# Mutating a minibinder against a glyoxalase family protein

The target was a glyoxalase/bleomycin resistance/dioxygenase family protein from Gammaproteobacteria.

Target sequence: MKPTAILIHVPNVAEGVVWYQQAFPQARAEYLPEFDFTLLHVGDFTIEVVQADEKVSEGKKGTVLYWQVKSLDAALEYLTSIGAKLYRGPMLIDGNNRMCQLEDPFGNLIGLKGQ

Starting binder sequence: SMSLLDQTVEAVADGDDEAAYRAFARFVKESGLSARAVMKEVRARYKEATGRPTQNAGRRFYMLVRRYEAEH

Here is the predicted structure of the unmutated complex.
């Protein structure tokens, strides 16, 4: 099996797409005008922003995807400057590697792993 | 006795993906149009009927077409 996508559930898709483009500036946005849909490509992986509903919504109780970053402090400083909030950590895990979790502006968690 | 177009739009607005696909696929087959041509009609009716931005349902529109084209 190979990971291919994460679905990010948010109350407002337009706001979610804007924020996630800012949060992942390395992502390549592909706008599909015939569907009014934006894919955010990070290599072969996609971040897909979708409208939350009663069945699946934003939250902090489920799965958290962790992203590798070069500098945890730099990523944390940047993401908090655009509206994320530190939720848990940073904590040392081995050698110089650390982990933390951030809450995005919509109530989802983003994991970071790096030095 | 709702039209297949209206059934598709209502199911998309309700987030009922299986009902949306059943109505969408049947509409494509009965109309003789391509899935992408039918989706153009679905998007227009969605905006008209719900008053909501089409971007809110963008992934659902995308998946309806991609699922249909993969199966046909």
């Amino acid at each position: 099996m190979k990971p291919t996508a994460i679905l990010i559930h948010v109350p407002n898709v337009a706001e979610g797409v804007v924020w996630y483009q800012q949060a992942f500036p390395q992502a390549r946005a592909e706008y599909l005008p015939e569907f009014d849909f934006t894919l955010l490509h990070v290599g072969d992986f996609t971040i897909e922003v979708v409208q939350a509903d009663e069945k699946v919504s934003e939250g902090k109780k489920g799965t958290v995807l962790y992203w590798q970053v070069k500098s945890l402090d730099a990523a944390l400083e940047y993401l908090t400057s655009i509206g994320a909030k530190l939720y848990r950590g940073p904590m040392l895990i081995d050698g110089n590697n650390r982990m933390c979790q951030l809450e995005d502006p919509f109530g989802n968690l983003i994991g970071l792993k790096g030095q | 006795s709702m039209s297949l177009l209206d059934q598709t739009v209502e199911a998309v607005a309700d987030g009922d993906d299986e009902a949306a696909y059943r109505a969408f696929a049947r509409f494509v087959k009965e109309s003789g149009l391509s899935a992408r041509a039918v989706m153009k009609e679905v998007r227009a009716r969605y905006k008209e009927a719900t008053g909501r931005p089409t971007q809110n349902a963008g992934r659902r529109f995308y998946m309806l077409v991609r699922r249909y084209e993969a199966e046909h």

All structures and outcomes here were computed, and none was tested by experiment.

## R59A

The binder's Arg59, in helix 4, lay against the target's Leu7, Phe37 and Val50 and formed a salt bridge with Glu48. The change to alanine loosened the predicted hold on the target.

Ala59 still touched Phe37 and Val50 but reached neither Leu7 nor Glu48. A new hydrogen bond from binder Asn56 to target Gln51 apparently did not make up for the loss. The starting design remained the parent.

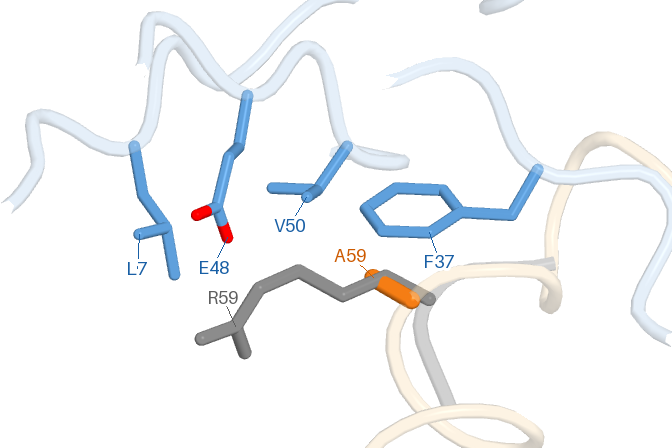
R59A beside target Leu7, Phe37, Glu48 and Val50, with the old side chain in gray, the new one in orange and target residues in blue. These views use one predicted model apiece and draw its polar contacts as dashes; the text follows the consensus of the predictions, so the two can differ.

## R59H

Histidine next replaced Arg59, the binder's partner for target Glu48. The modeled complex suggested weaker binding than the parent's, and the mutation was not kept.

His59 preserved the packing against Leu7, Phe37 and Val50, and binder Gln55 gained a hydrogen bond to the backbone of target Ala14. The salt bridge, however, was gone. Histidine is shorter than arginine and mostly neutral, so the missing charge pair was the likely cause.

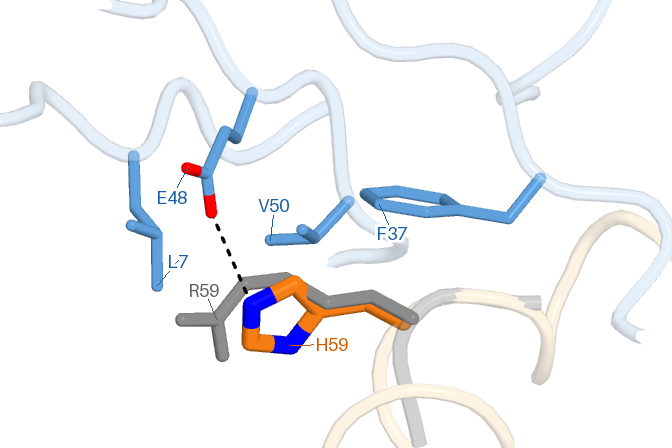
R59H with target Leu7, Phe37, Glu48 and Val50.

## Q55S

The binder's Gln55, also in helix 4, rested on target Val13, Ala14 and Asp36, and its backbone hydrogen-bonded to Asp36. When serine was introduced, predicted binding improved, and this design became the parent.

Ser55 gave up the packing but kept the backbone bond, while binder Asn56 gained a hydrogen bond to the backbone of target Val13. The smaller side chain may have let its neighbor settle into a better position.

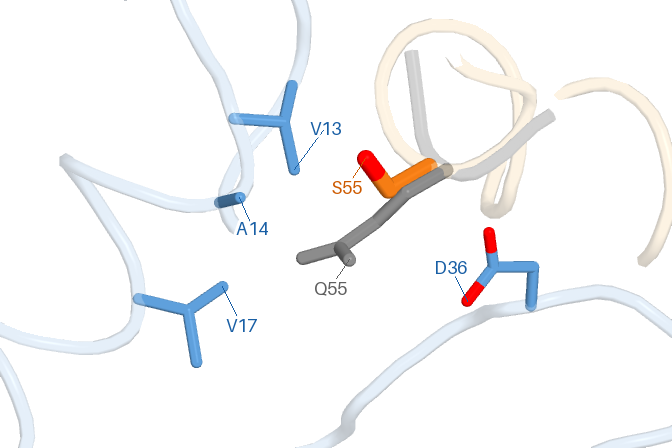
Q55S with target Val13, Ala14, Val17 and Asp36.

## Y62R

Tyr62, farther along the binder's helix 4, sat against a hydrophobic patch formed by target Leu32, Phe35 and Phe37. Changing it to arginine made the predicted hold far looser, and the parent stood.

Arg62 touched the same residues, so the contacts alone did not explain the drop. Plausibly, the patch was a poor setting for a flexible, charged side chain in place of an aromatic ring.

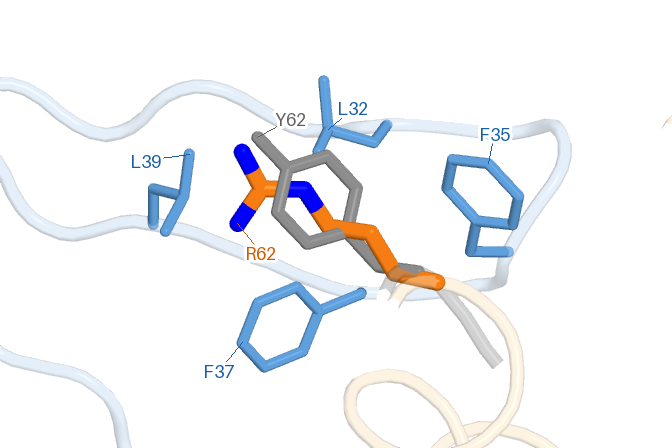
Y62R with target Leu32, Phe35, Phe37 and Leu39.

## F61D

The neighboring binder residue, Phe61, lay against Phe35 in a target loop. Modeling suggested that aspartate here greatly weakened binding, and the mutation was dropped.

The complex could not be placed with confidence, leaving the contacts of Asp61 unknown. A small, charged group would be expected to substitute poorly for a ring beside phenylalanine, but no reliable structure supported that reading.

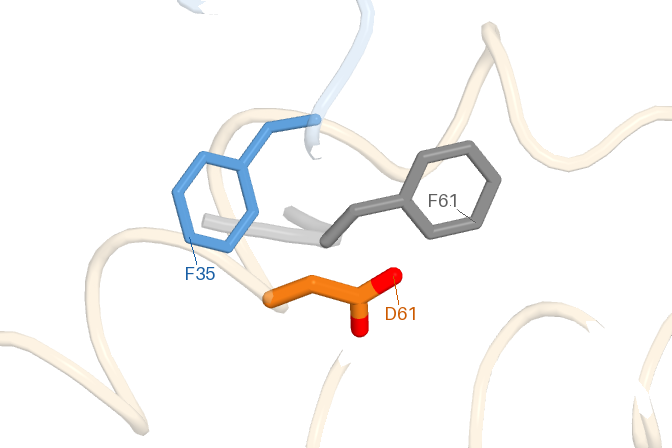
F61D with target Phe35.

## Y62L

Leucine was tried in place of binder Tyr62, whose ring met target Leu32, Phe35 and Phe37. With this mutation in the parent, predicted binding declined, so tyrosine stayed.

Leu62 reached the same patch, and the backbone of binder Gly15 made a hydrogen bond to target Lys55. Although leucine is hydrophobic, its branched shape probably matched the target's phenylalanines less well than a broad, flat ring.

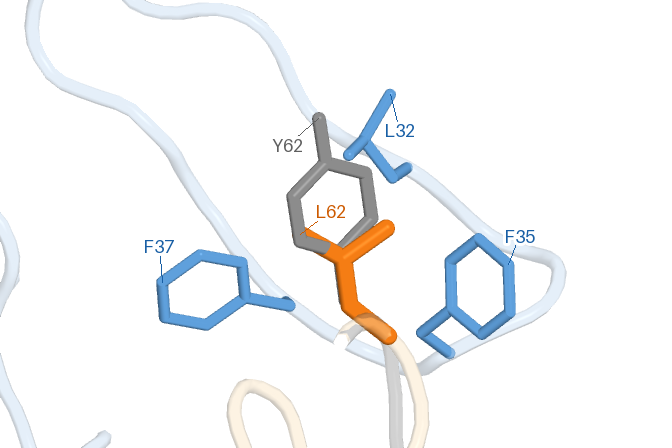
Y62L with target Leu32, Phe35 and Phe37.

## R43I

In the binder's helix 3, Arg43 hydrogen-bonded to the backbone of target Pro33 and Glu34 and leaned on Glu34 and Phe35. The change to isoleucine tightened the predicted hold and was carried forward alongside Q55S.

Ile43 lost the hydrogen bonds and only grazed Glu34 and Phe35, so the contacts offered no clear explanation. Perhaps a compact, nonpolar residue was easier to accommodate beside Phe35 than a long, charged one.

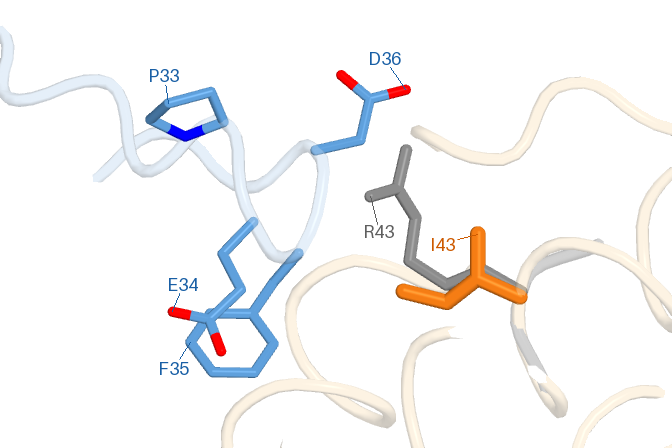
R43I with target Pro33, Glu34, Phe35 and Asp36.

## G15H

Gly15, in a binder loop, had only slight contact with target Asp53 and Lys55 in the parent. The modeled complex suggested that histidine here strengthened binding, and the design became the new parent.

His15 both hydrogen-bonded to and nestled against Gln51 and Asp53, and its backbone bonded to Lys55. Its ring, able to donate and accept hydrogen bonds, seemed well suited to this polar stretch. The gain evidently outweighed the loss of packing between binder Arg36 and target Glu34.

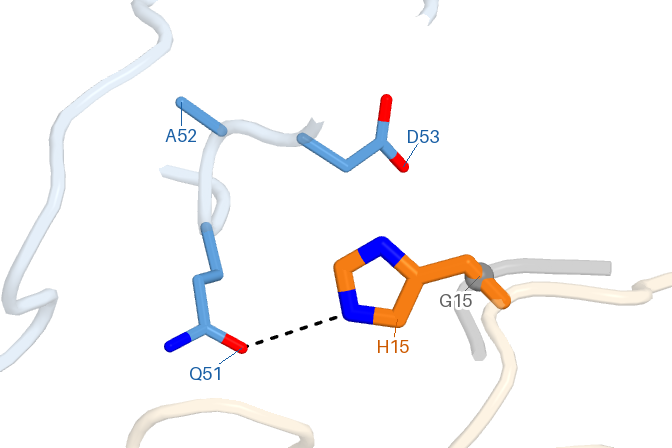
G15H with target Gln51, Ala52 and Asp53.

## R59V

Binder Arg59 still spanned target Leu7, Phe37 and Val50 and paired with Glu48. When valine was introduced, predicted binding fell, and the parent was retained.

Like alanine, Val59 touched Phe37 and Val50 but lost Leu7 and the salt bridge. Binder Arg36 regained its packing against target Glu34, but the missing charge at position 59 probably mattered more.

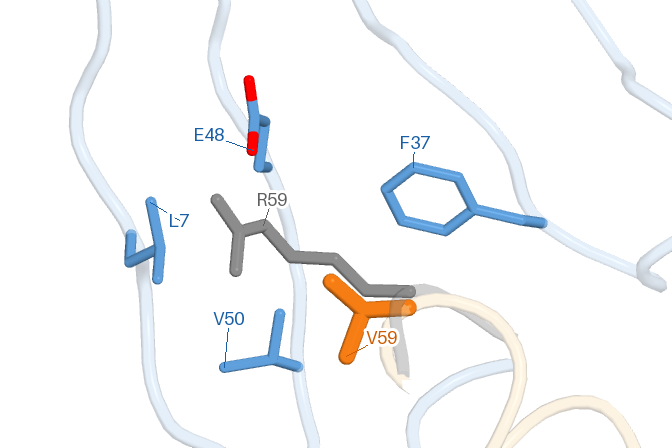
R59V with target Leu7, Phe37, Glu48 and Val50.

## R59K

This design put lysine in place of binder Arg59, which bridged to target Glu48 across the nonpolar surface of Leu7, Phe37 and Val50. The predicted hold was about the same, and the parent kept its arginine.

Lys59 lost Leu7 but retained Phe37, Val50 and the salt bridge. Histidine had kept Leu7, lost the bridge and fared worse. Together, these designs implied that reaching Glu48 with a positive charge counted for more than touching Leu7.

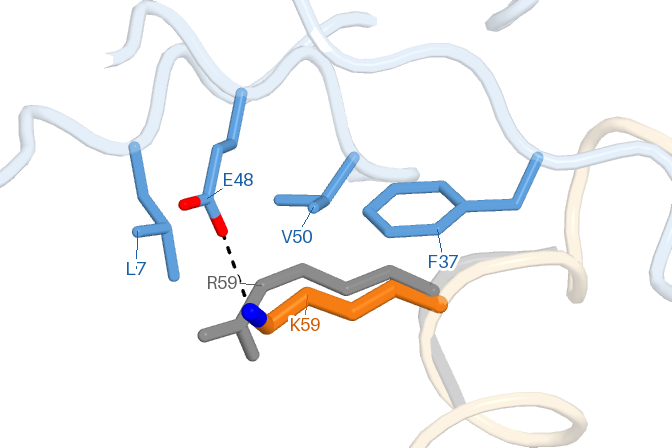
R59K with target Leu7, Phe37, Glu48 and Val50.

## T54D

Thr54, in the binder's helix 4, hydrogen-bonded to target Asp36. Modeling suggested that aspartate at this position made binding much weaker, and it was not adopted.

Asp54 lost the bond and merely brushed Ala14 and Asp36. Binder Lys47 formed a salt bridge with Asp36 and binder Ser55 gained a hydrogen bond to it, but binder Met39 came away from target Phe35. Replacing a hydroxyl donor with a negative charge probably repelled Asp36 and disturbed the surrounding fit.

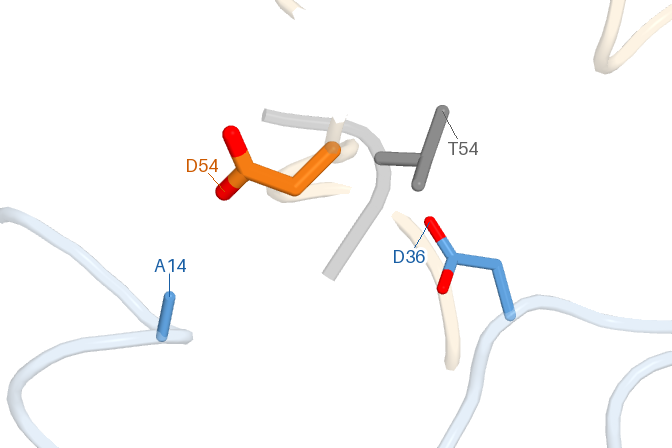
T54D with target Ala14 and Asp36, the old binder laid onto the new pose.

## Y62A

Alanine replaced binder Tyr62, removing the ring that covered target Leu32, Phe35 and Phe37. With this mutation, predicted binding declined, and the parent was unchanged.

Ala62 still touched the phenylalanines but fell short of Leu32. Its penalty was milder than arginine's had been in an earlier parent, suggesting that underfilling this patch cost less than placing a charge on it.

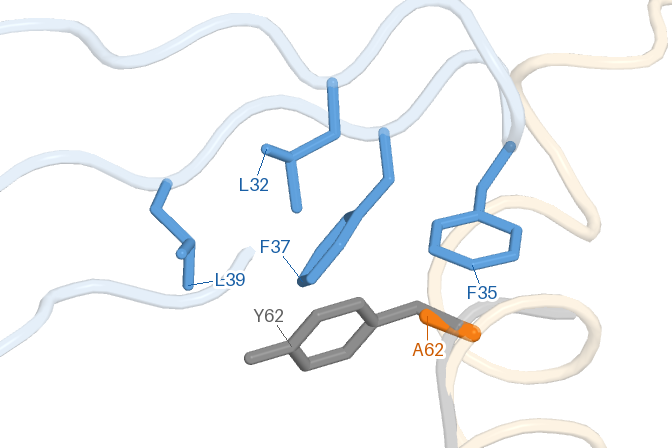
Y62A with target Leu32, Phe35, Phe37 and Leu39.

## F61I

Binder Phe61, which rested on target Phe35, was changed to isoleucine. The predicted hold became far looser, and phenylalanine was retained.

Ile61 scarcely reached Phe35, and binder Ile43, which had settled against that ring in the parent, lost its packing too. New contacts from binder Met39 to target Glu34 and from binder Arg60 to the backbone of target Gln51 did not compensate. Hydrophobic character alone seemed insufficient here.

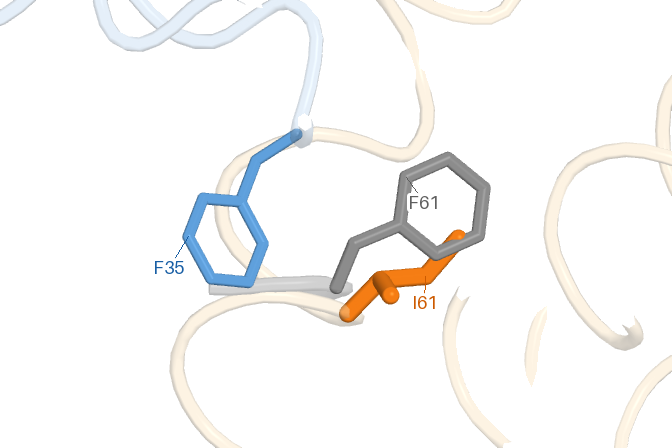
F61I with target Phe35.

## Y62L with Ile43 and His15

Leucine again replaced binder Tyr62 against target Leu32, Phe35 and Phe37, now in a parent carrying R43I and G15H. The modeled complex suggested weaker binding, and the mutation was set aside.

Leu62 once more touched the same residues as tyrosine. The matching result in two backgrounds supported a preference for the aromatic side chain, although its hydroxyl group was never tested separately from its ring.

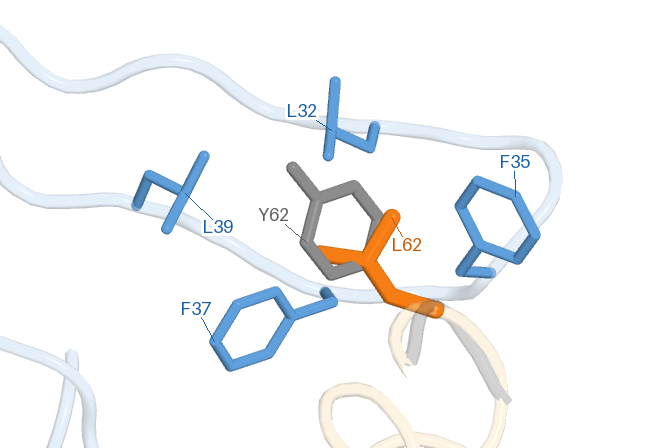
Y62L with target Leu32, Phe35, Phe37 and Leu39.

## R59P

Proline took the place of binder Arg59, which contacted target Leu7, Phe37, Glu48 and Val50. When it was introduced, predicted binding fell sharply, and the parent stood.

Pro59 kept only Phe37 and Val50, and binder Ile43 lost its packing against target Phe35. Alanine and valine had also given up Leu7 and Glu48, at less cost. The extra penalty likely arose because proline lacks a backbone amide hydrogen and could strain helix 4.

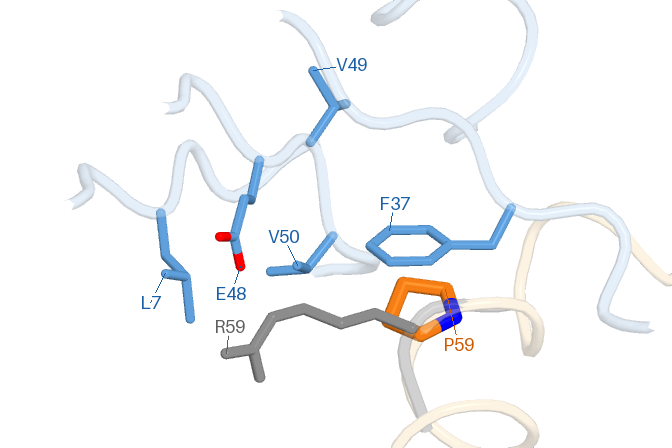
R59P with target Leu7, Phe37, Glu48, Val49 and Val50.

## F61L

Leucine was substituted for binder Phe61 opposite target Phe35. The change greatly loosened the predicted hold and was not carried forward.

Leu61 made only glancing contact with Phe35. Binder Ser55 gained packing against target Asp36, but binder Ile43 lost its packing on Phe35, and binder Thr54 lost its bond to Asp36. Since aspartate, isoleucine and leucine all fared far worse, the size and shape of the Phe61 ring probably helped organize this part of the interface.

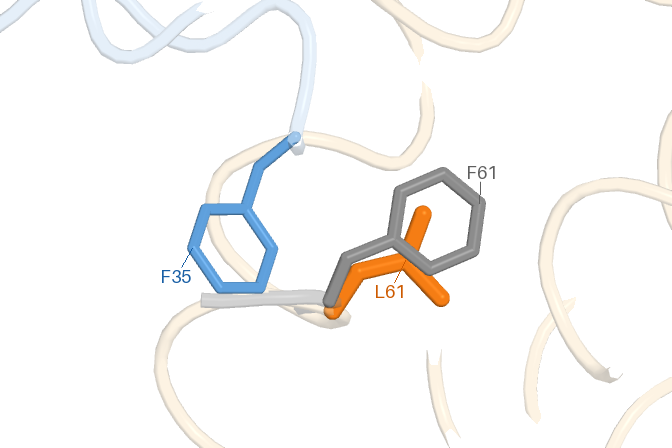
F61L with target Phe35.

## What the predictions favored

The best design combined Q55S, R43I and G15H. It was predicted to bind far better than the starting design, and its interface was modeled with confidence.

Final binder sequence: SMSLLDQTVEAVADHDDEAAYRAFARFVKESGLSARAVMKEVIARYKEATGRPTSNAGRRFYMLVRRYEAEH

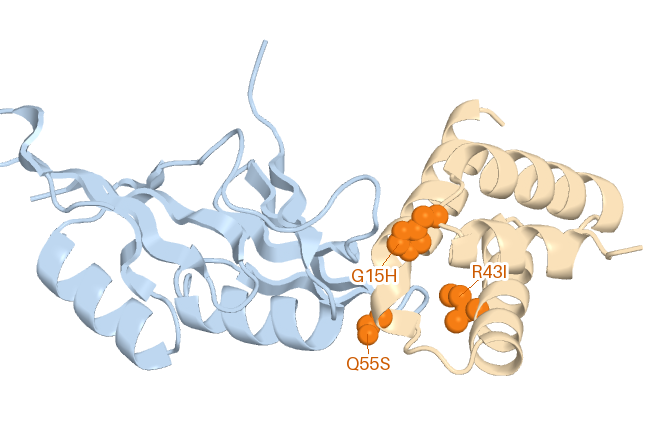
The whole final complex, with the target in pale blue, the binder in pale orange and side chains that differ from the start as orange spheres.

The predictions favored aromatic side chains at binder positions 61 and 62, with phenylalanine against target Phe35 and tyrosine across Leu32, Phe35 and Phe37. Binder Met39, Ile43 and Val65 completed the nonpolar surround of Phe35, though only position 43 was varied among them. Position 59 called for a long, positive side chain, arginine or lysine, that could lie along target Phe37 and Val50 and pair with Glu48.

Among the polar contacts, the models favored threonine at binder position 54 as a donor to target Asp36, and a small serine at 55, which seemed to let binder Asn56 reach the backbone of target Val13. Histidine at binder position 15 engaged target Gln51, Asp53 and Lys55. Binder Arg36 paired with target Glu34, but its contribution was not tested.

The predictions disfavored charged or aliphatic replacements for the aromatic pair, a negative charge facing target Asp36, and uncharged residues at binder position 59, above all proline. More contacts did not always mean better predicted binding, since Q55S and R43I each gave up interactions of their own and still improved on the parent.